# Reading the interface between a minibinder and a Salmonella fimbrial protein

The target is a fimbrial protein from Salmonella enterica.

Target sequence: MRMSGLRAVSLAGILVFCRSTGVLADIPITITGTIIEPACSVTDASGSGQTEVNFGPVSLEDVGTVKAQQSLTMRVTCDDSAPSGKSLKMFITPGSNGTITWSGQPVLGTSLSGLGIDLTDSSQTRIPLSTWVDVPGVDTSGAAPSGEMTLRAMLVSQDTSTLTAGNFSATASVVVSYI

Starting binder: QYLRMGNEYLLNVYEYDPDDDGEYDYEGVYFAKSLDEVIEILKRLAKRNKFEALVFDLDEDFRLIIVQ

A model of the two together, with the target as the first chain:
Amino acid sequence: MRMSGLRAVSLAGILVFCRSTGVLADIPITITGTIIEPACSVTDASGSGQTEVNFGPVSLEDVGTVKAQQSLTMRVTCDDSAPSGKSLKMFITPGSNGTITWSGQPVLGTSLSGLGIDLTDSSQTRIPLSTWVDVPGVDTSGAAPSGEMTLRAMLVSQDTSTLTAGNFSATASVVVSYI
Amino acid sequence: QYLRMGNEYLLNVYEYDPDDDGEYDYEGVYFAKSLDEVIEILKRLAKRNKFEALVFDLDEDFRLIIVQ
């Protein structure tokens, strides 16, 4: 008996077409994982996917003080309420300038060597980088949770005498999810 | 710094614990520089045990830009 009947089925039929699309019958498939899409997102107050904080001129003596601090507001929205056993968290990932050490802790690095940015919440509590951190103040029990969170960015340096005058930039990514 | 090496994806992973009768344990966070690396991480996880993964594209998530 010829197997040409299997090959002659140019359709997604049973015979040879199983070799092009019916590989499912020949493959032992064990589903061992699940990929979950994030249910929450972050924007600025106007709905933009990014925000720019501009410090303007800052004197070296103000570095490490509230005079070298700026605030920004993030808006968080979610498609649904928090699943059982999960809560709303954020994860802040440093950009291309990485981190520097300040006061024994990693802070966001900048393009200006020795200058970093300490991120705190509205209570001036430090927000750690590269880890899940609680996002307070959003009621996650409703069908379409939304709320705002304020971050504060303060310019810091371990030794301001090492700083060179000049412009700087820094970037970070912020993700929000039920974790 | 190695933290500045252009990671593009974050994976947050829970892994099934067969010794804990249907419970998932928090495995942790993985970073990847490309979708190819994401796929390789997922393939390794799939060989070990059942898992649940959240995958974030860091370039398409909210960006904080700070300048002077």

Every structure and binding outcome here is computed, with nothing measured experimentally.

## Strand 3 and the other starting contacts

The starting binder is our initial reference, and the first variant makes three swaps in it: Phe31Tyr, Phe51Thr and Glu52Phe. Binder Phe31 rests on target Phe91, Phe51 lies against target Gly33 and pairs its backbone with target Thr32 and Thr34, and Glu52 touches target Ile36. The combination is predicted to impair binding severely. No reliable binding pose emerges, so there are no new contacts to show which swap is responsible.

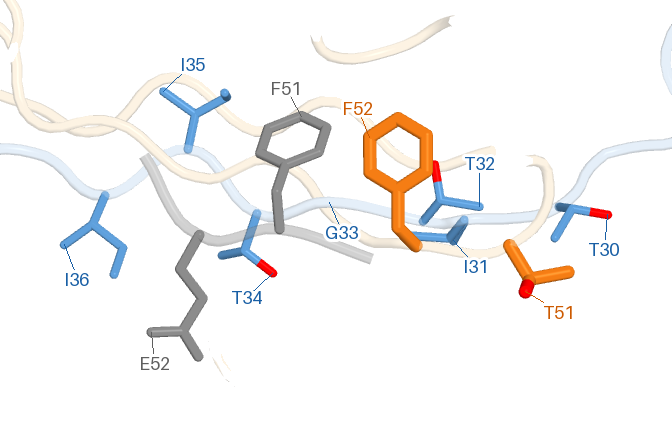
Phe51Thr and Glu52Phe overlaid on the reference pose beside target Thr30 to Ile36, with old side chains gray, new ones orange and target residues blue. The close-ups each come from a single predicted structure, whose polar contacts are dashed; the text follows the consensus of the predictions, so the two can differ.

Next come Gln1Ile and Ala53Gly. Binder Gln1 has no lasting target contact, while the backbone of Ala53 hydrogen-bonds to target Thr34 and Ile36. This pair is predicted to impair binding greatly, and the binder's placement becomes uncertain. Glycine can make the same backbone bonds, but its flexibility may loosen the strand.

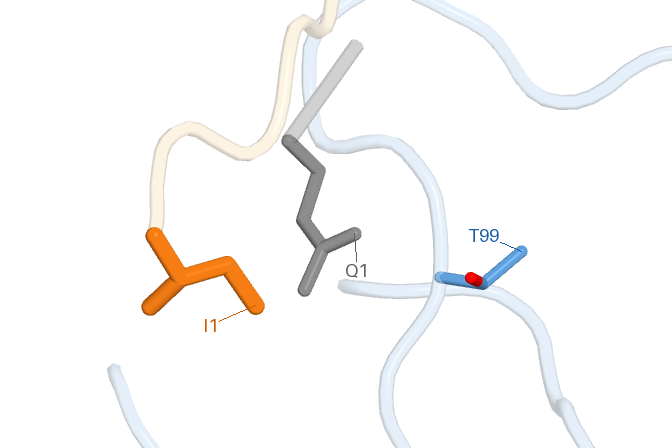
Gln1Ile overlaid on the reference pose, with target Thr99.

Asn12Asp changes a binder residue that hydrogen-bonds to target Trp132, and Ile66Leu changes one seated against target Phe55 and Ile117. Together they are predicted to impair binding, though less drastically than the earlier variants. The pose is too doubtful to read. Aspartate loses the amide's hydrogen-bond donor and leucine loses the beta branching that suits a strand, so either could matter.

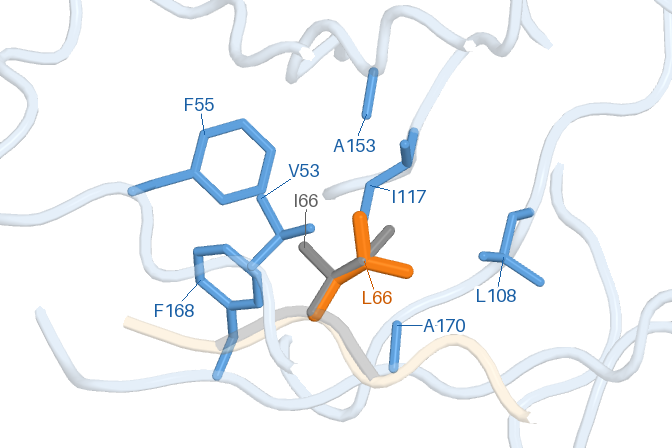
Ile66Leu among target Val53, Phe55, Ile117 and Phe168.

Another variant pairs Phe51His, beside target Gly33, with Phe62Asn. Binder Phe62 sits on strand 4, in a pocket that includes target Val42, Thr51, Met74 and Val174. Predicted binding is badly impaired, and no convincing complex forms. A small polar amide probably cannot fill the space left by Phe62, although the histidine may contribute too.

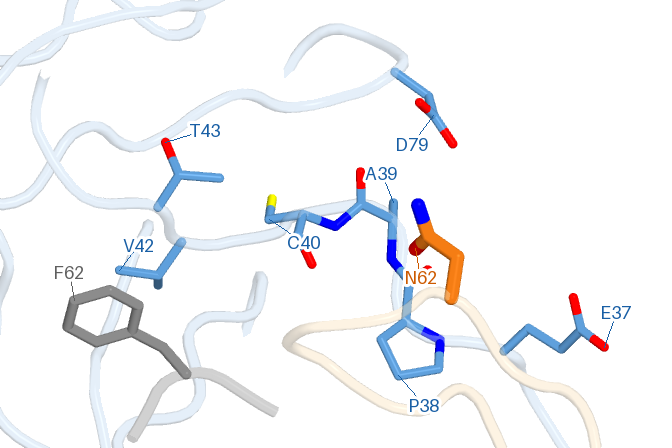
Phe62Asn overlaid on the reference pose, with target Pro38, Cys40, Val42 and Thr43.

Leu54Phe, Phe56Ser and Leu58Gln alter strand 3 and the following loop. Binder Leu54 touches target Ile36, Phe56 reaches target Pro38, Trp132, Val175 and Ser177, and Leu58 meets target Thr93 and Ser173. These swaps are predicted to impair binding sharply. There is no dependable pose to inspect, but making two hydrophobic contact residues polar is a plausible cost.

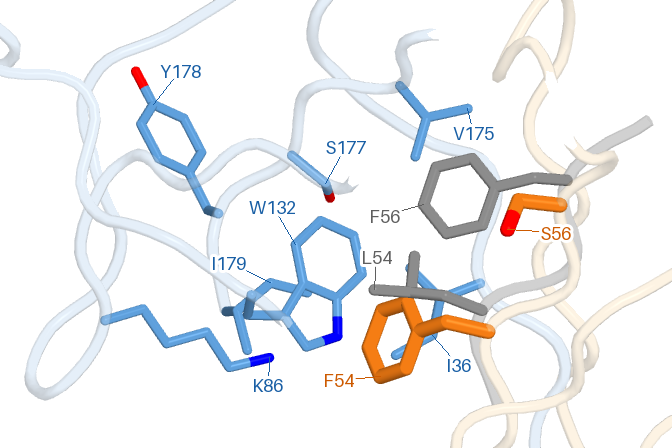
Phe56Ser and Leu54Phe overlaid on the reference pose near target Ile36, Trp132, Val175 and Ser177.

## The loops, the helix and the start of strand 4

Lys50Ile and Asp61Glu both fall in binder loops, where Lys50 touches target Thr32 and Asp61 touches target Val175. The pair is predicted to improve binding greatly and becomes the reference. Glu61 stays against target Val175, while Ile50 only grazes target Thr32. Elsewhere, binder Tyr14 picks up target Lys86, and Leu58 lets go of target Ser173. These modest shifts do not explain so large a gain, and neither swap can be credited alone.

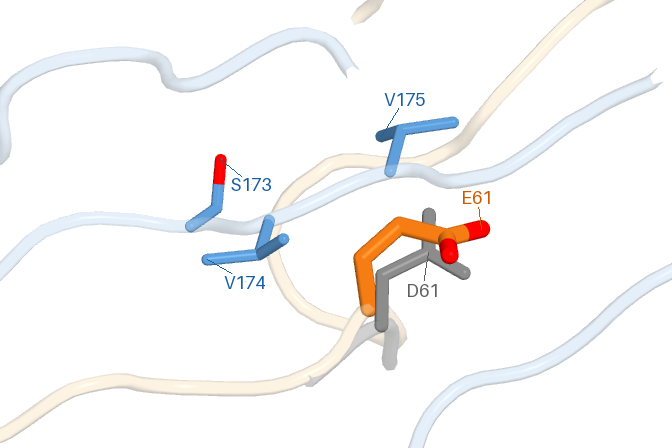
Asp61Glu beside target Ser173, Val174 and Val175.

On that background come Asn49Ile, Phe62Pro and Leu64Phe. Binder Asn49 brushes target Thr32, Phe62 fills its pocket and pairs with the backbone of target Val174, and Leu64 touches target Leu72 while pairing with target Ala172. The set is predicted to impair binding heavily. The binder shifts, and none of the new residues holds a stable target contact. Proline lacks the backbone NH used in strand pairing, which likely disrupts strand 4, and a ring at position 64 may be too bulky.

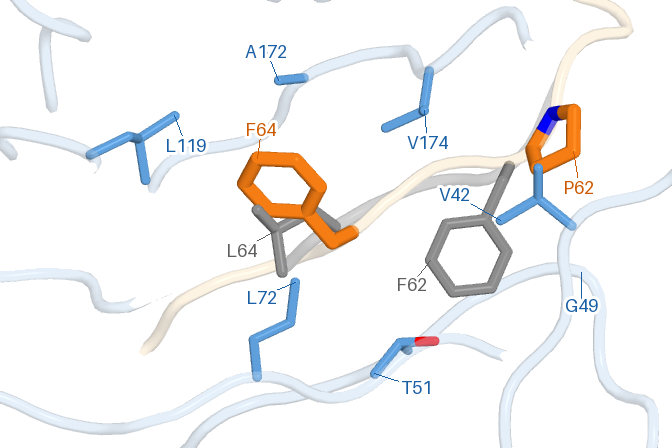
Phe62Pro and Leu64Phe with target Val42, Leu72, Ala172 and Val174.

Asp21Thr changes a binder loop residue with no regular target partner, while Arg63Tyr changes one whose backbone bonds to target Gly49 and Thr51. Here the prediction is for strongly impaired binding, with no trustworthy pose. Tyrosine could in principle keep those bonds, so the contacts leave the loss unexplained.

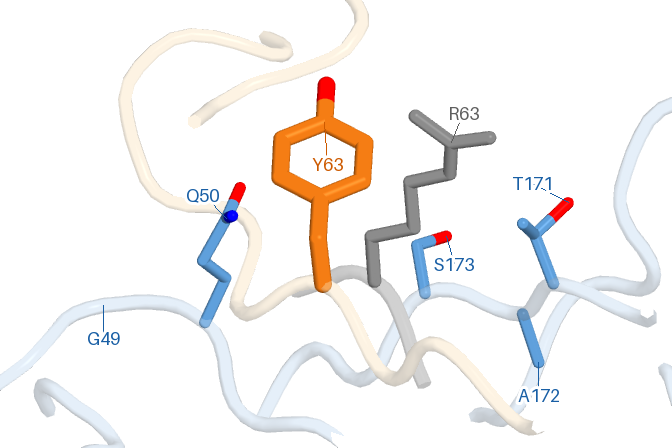
Arg63Tyr near target Gly49, Gln50, Thr171 and Ser173.

Glu52Lys reverses the binder's charge beside target Ile36, and Phe62Tyr adds a hydroxyl to the ring in the pocket. This variant is predicted to impair binding by a wide margin. Tyr62 keeps most of the pocket contacts and even hydrogen-bonds to target Thr51. However, the pose shifts: Lys52 leaves target Ile36, and binder Phe51 loses target Gly33 and Thr34. That suggests trouble along strand 3, without clearing the tyrosine.

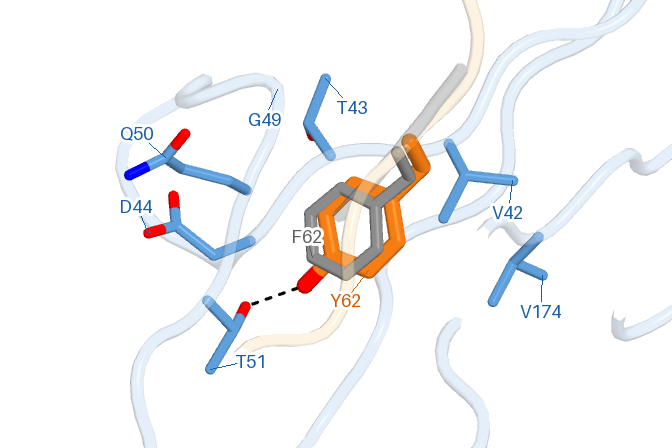
Phe62Tyr among target Val42, Asp44, Gln50, Thr51 and Val174.

Gln1Ser, at the binder's noncontacting N terminus, is combined with Leu42Val, at a helix position that leans on target Ile35. The two are predicted to impair binding severely, leaving the binder without a well-defined position. The shorter valine may fail to reach target Ile35, and it is generally less comfortable in a helix than leucine.

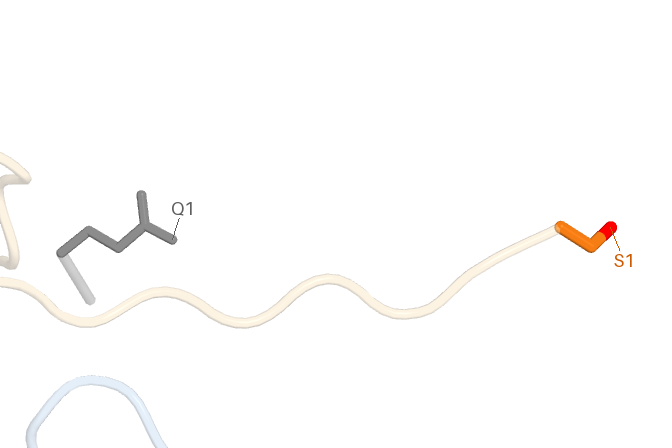
Gln1Ser overlaid on the reference pose, with no target residue close enough to draw.

Ala53Glu and Arg63Ile both change binder residues that contact the target through their backbones, Ala53 at target Thr34 and Ile36, and Arg63 at target Gly49 and Thr51. Predicted binding is greatly impaired, and the complex cannot be placed reliably. Given the earlier glycine variant, position 53 may need a residue that is small without being floppy, but both results involve a second swap.

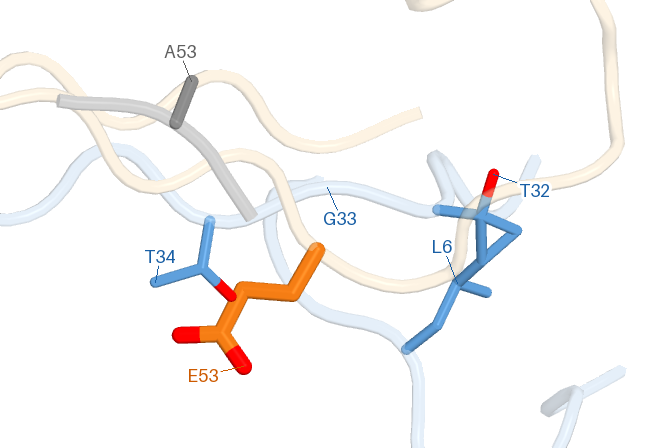
Ala53Glu overlaid on the reference pose near target Leu6, Thr32, Gly33 and Thr34.

## The paired strands and the C terminus

The next variant carries Leu3Tyr, Leu54Glu and Val67Thr. In the reference, binder Leu3 skims target Ser96, Leu54 lies on target Ile36 and Pro38, and Val67 sits among target Glu52, Asn54 and Ser169. The trio is predicted to improve binding and is carried forward.

Glu54 keeps the leucine's contacts and adds a hydrogen bond to target Ser177. Thr67 preserves the strand pairing and adds one to target Asn54, while Tyr3 makes no persistent contact. Binder Tyr14 and Tyr26 gain hydrogen bonds to the target's Tyr178 backbone and Trp132, respectively, although Asn12 loses its bond to that tryptophan and Phe56 loses some packing. The gain plausibly comes from giving polar target residues polar partners, with threonine also retaining valine's branched shape.

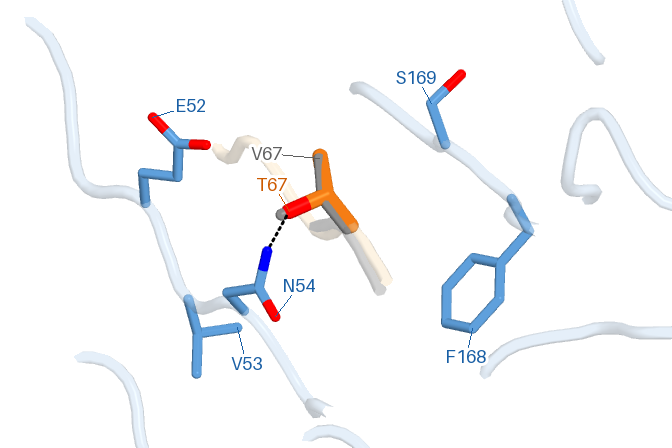
Val67Thr beside target Glu52, Asn54 and Ser169.

Glu60Lys and Gln68Asn follow. Binder Glu60 has no settled target contact, whereas the terminal Gln68 hydrogen-bonds to the backbone of target Gly56 and pairs with target Phe168. This variant is predicted to improve binding and takes over as the reference. Lys60 still has no steady partner. Asn68 gives up target Gly56, bonds to the backbones of target Gly166 and Phe168, and rests against target Asn167. The shorter amide may fit that stretch better, though an effect of the charge reversal cannot be excluded.

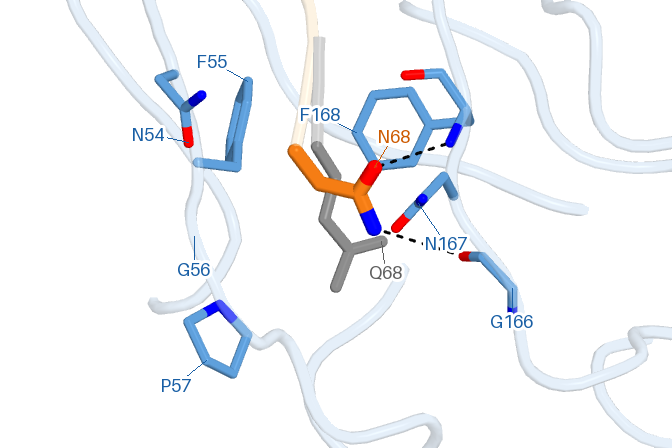
Gln68Asn with target Gly56, Gly166, Asn167 and Phe168.

Val55Ile and Ile65Leu each exchange one aliphatic side chain for another. Binder Val55 touches target Ile35, and Ile65 lies against target Gln50 and Glu52. Predicted binding is essentially unchanged, so the reference stays. Ile55 still meets target Ile35, and Leu65 keeps its backbone bonds and its contact with target Glu52. Both sites seem to tolerate a similar hydrophobic residue.

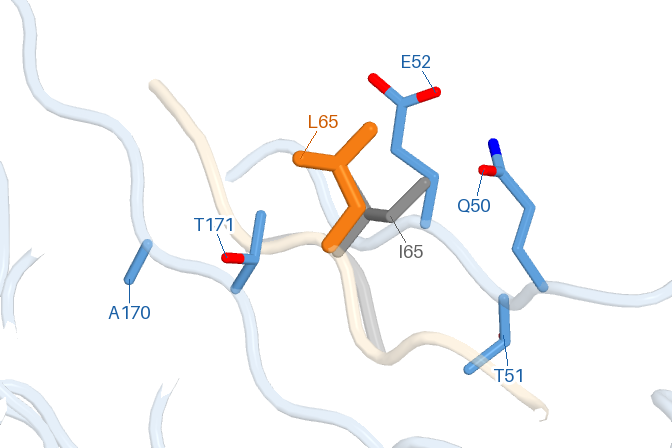
Ile65Leu beside target Gln50, Thr51 and Glu52.

Val55Phe and Phe56Asn in effect move a ring one place along strand 3. Binder Val55 contacts target Ile35, and Phe56 now covers target Pro38 and Val175. The move is predicted to impair binding drastically, and no credible pose remains. Position 55 may be crowded, and, as in the serine variant, a polar residue at 56 probably leaves a hydrophobic patch uncovered.

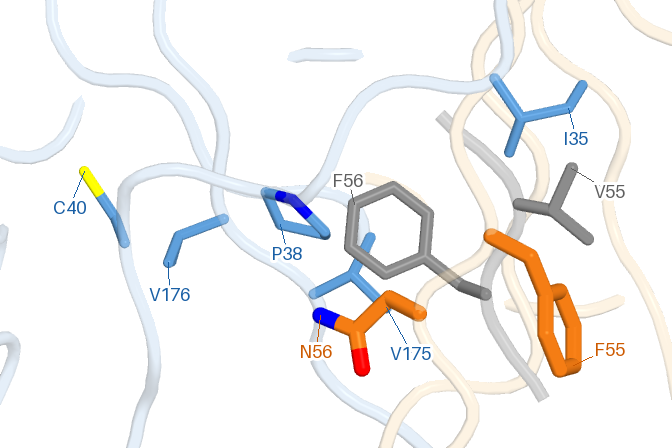
Phe56Asn and Val55Phe overlaid on the reference pose near target Ile35, Pro38 and Val175.

Phe31Leu and Phe51Thr replace the binder rings that lie on target Phe91 and on target Thr32 and Gly33, respectively. They are predicted to impair binding. Leu31 no longer holds target Phe91, and Thr51 keeps its backbone bonds but loses the packing, which suggests that strand pairing does not replace aromatic contact. The loss is smaller than in the very first variant, which also carries Phe51Thr, so the accompanying swaps or the background probably matter.

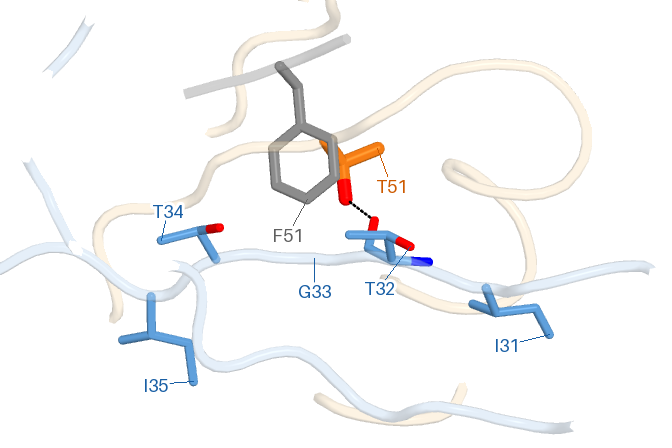
Phe51Thr alongside target Ile31 to Ile35.

Glu52Lys returns, this time with Arg63Lys. Binder Glu52 touches target Ile36, and Arg63 pairs with target Gly49 and Thr51. The result is a large predicted impairment of binding. Yet both lysines keep those contacts, Lys63 adds target Gln50, and the visible loss is just binder Tyr14 leaving target Lys86. The contacts do not account for a drop this big.

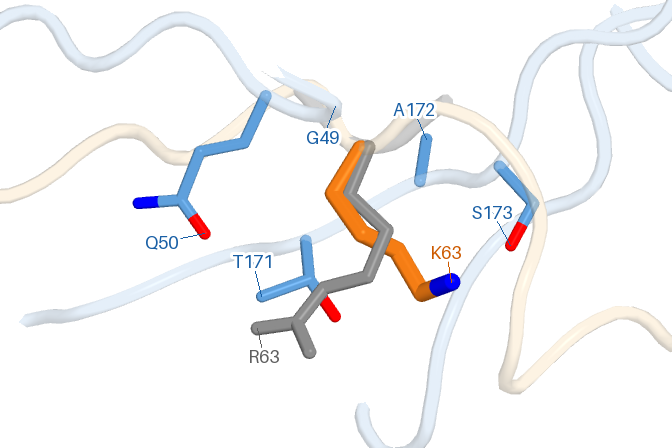
Arg63Lys near target Gly49, Gln50 and Ser173.

Arg63Lys, at the position paired with target Gly49 and Thr51, is also tried with Phe51Lys, which replaces the binder ring over target Thr32 and Gly33. This combination is predicted to impair binding severely. Lys63 keeps its backbone bonds and touches target Gln50 and Ser173, but Lys51 loses both packing and pairing. Binder Tyr14 and Tyr26 also lose their hydrogen bonds, while Asn12 and Phe56 regain earlier contacts. Fraying of strand 3 is a likely contributor, although Lys63 may carry its own cost.

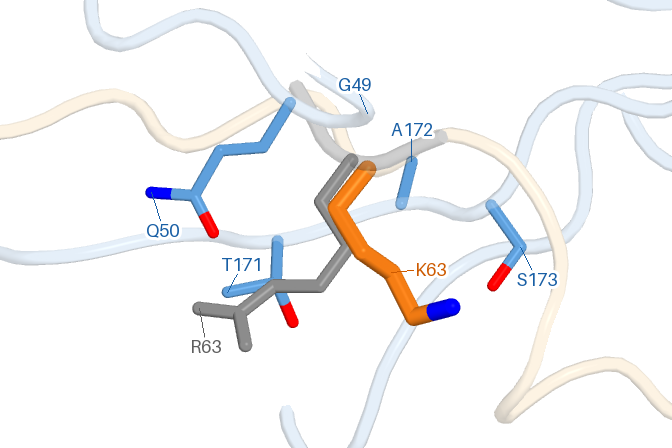
Arg63Lys with target Gly49, Gln50 and Thr171 to Ser173.

## The whole interface

The best design is the reference that emerges from the Glu60Lys and Gln68Asn variant. It also carries Leu3Tyr, Lys50Ile, Leu54Glu, Asp61Glu and Val67Thr, and together these swaps are predicted to improve binding greatly over the start, with a confidently modelled interface.

Final binder: QYYRMGNEYLLNVYEYDPDDDGEYDYEGVYFAKSLDEVIEILKRLAKRNIFEAEVFDLDKEFRLIITN

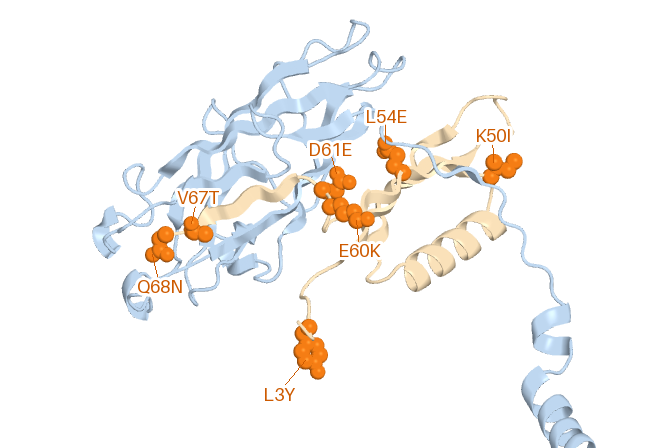
The final complex, with the target pale blue, the binder pale orange and side chains that differ from the start as orange spheres.

The predictions favor a binder that pairs backbone to backbone with this target in two places. Binder residues 51 to 53 follow target Thr32 to Ile36, while residues 62 to 68 run between target Gly49 to Phe55 and target Phe168 to Val174. Along that second stretch, they favor alternating hydrophobic side chains: Phe62 in the pocket by target Val42 and Met74, Leu64 against target Leu151, and Ile66 against target Phe55 and Ile117.

Elsewhere they favor keeping rings at binder positions 31, 51 and 56, leucine at 42, alanine at 53 and modest aliphatic residues at 55 and 65. Polar side chains fit where they find partners, as Glu54 does with target Ser177, Thr67 with target Asn54, and Asn68 with the target backbone at Gly166 and Phe168. Binder Tyr14 and Tyr26 add both packing and hydrogen bonds. Ile50 and Glu61 are worth keeping together, and so are binder Glu52 and Arg63, although the contacts do not show why.

The predictions argue against glycine or proline in the pairing strands, polar replacements for the contacting phenylalanines, and lysine at binder position 52 or 63. Since every variant combines swaps, each of these preferences is an inference about its position.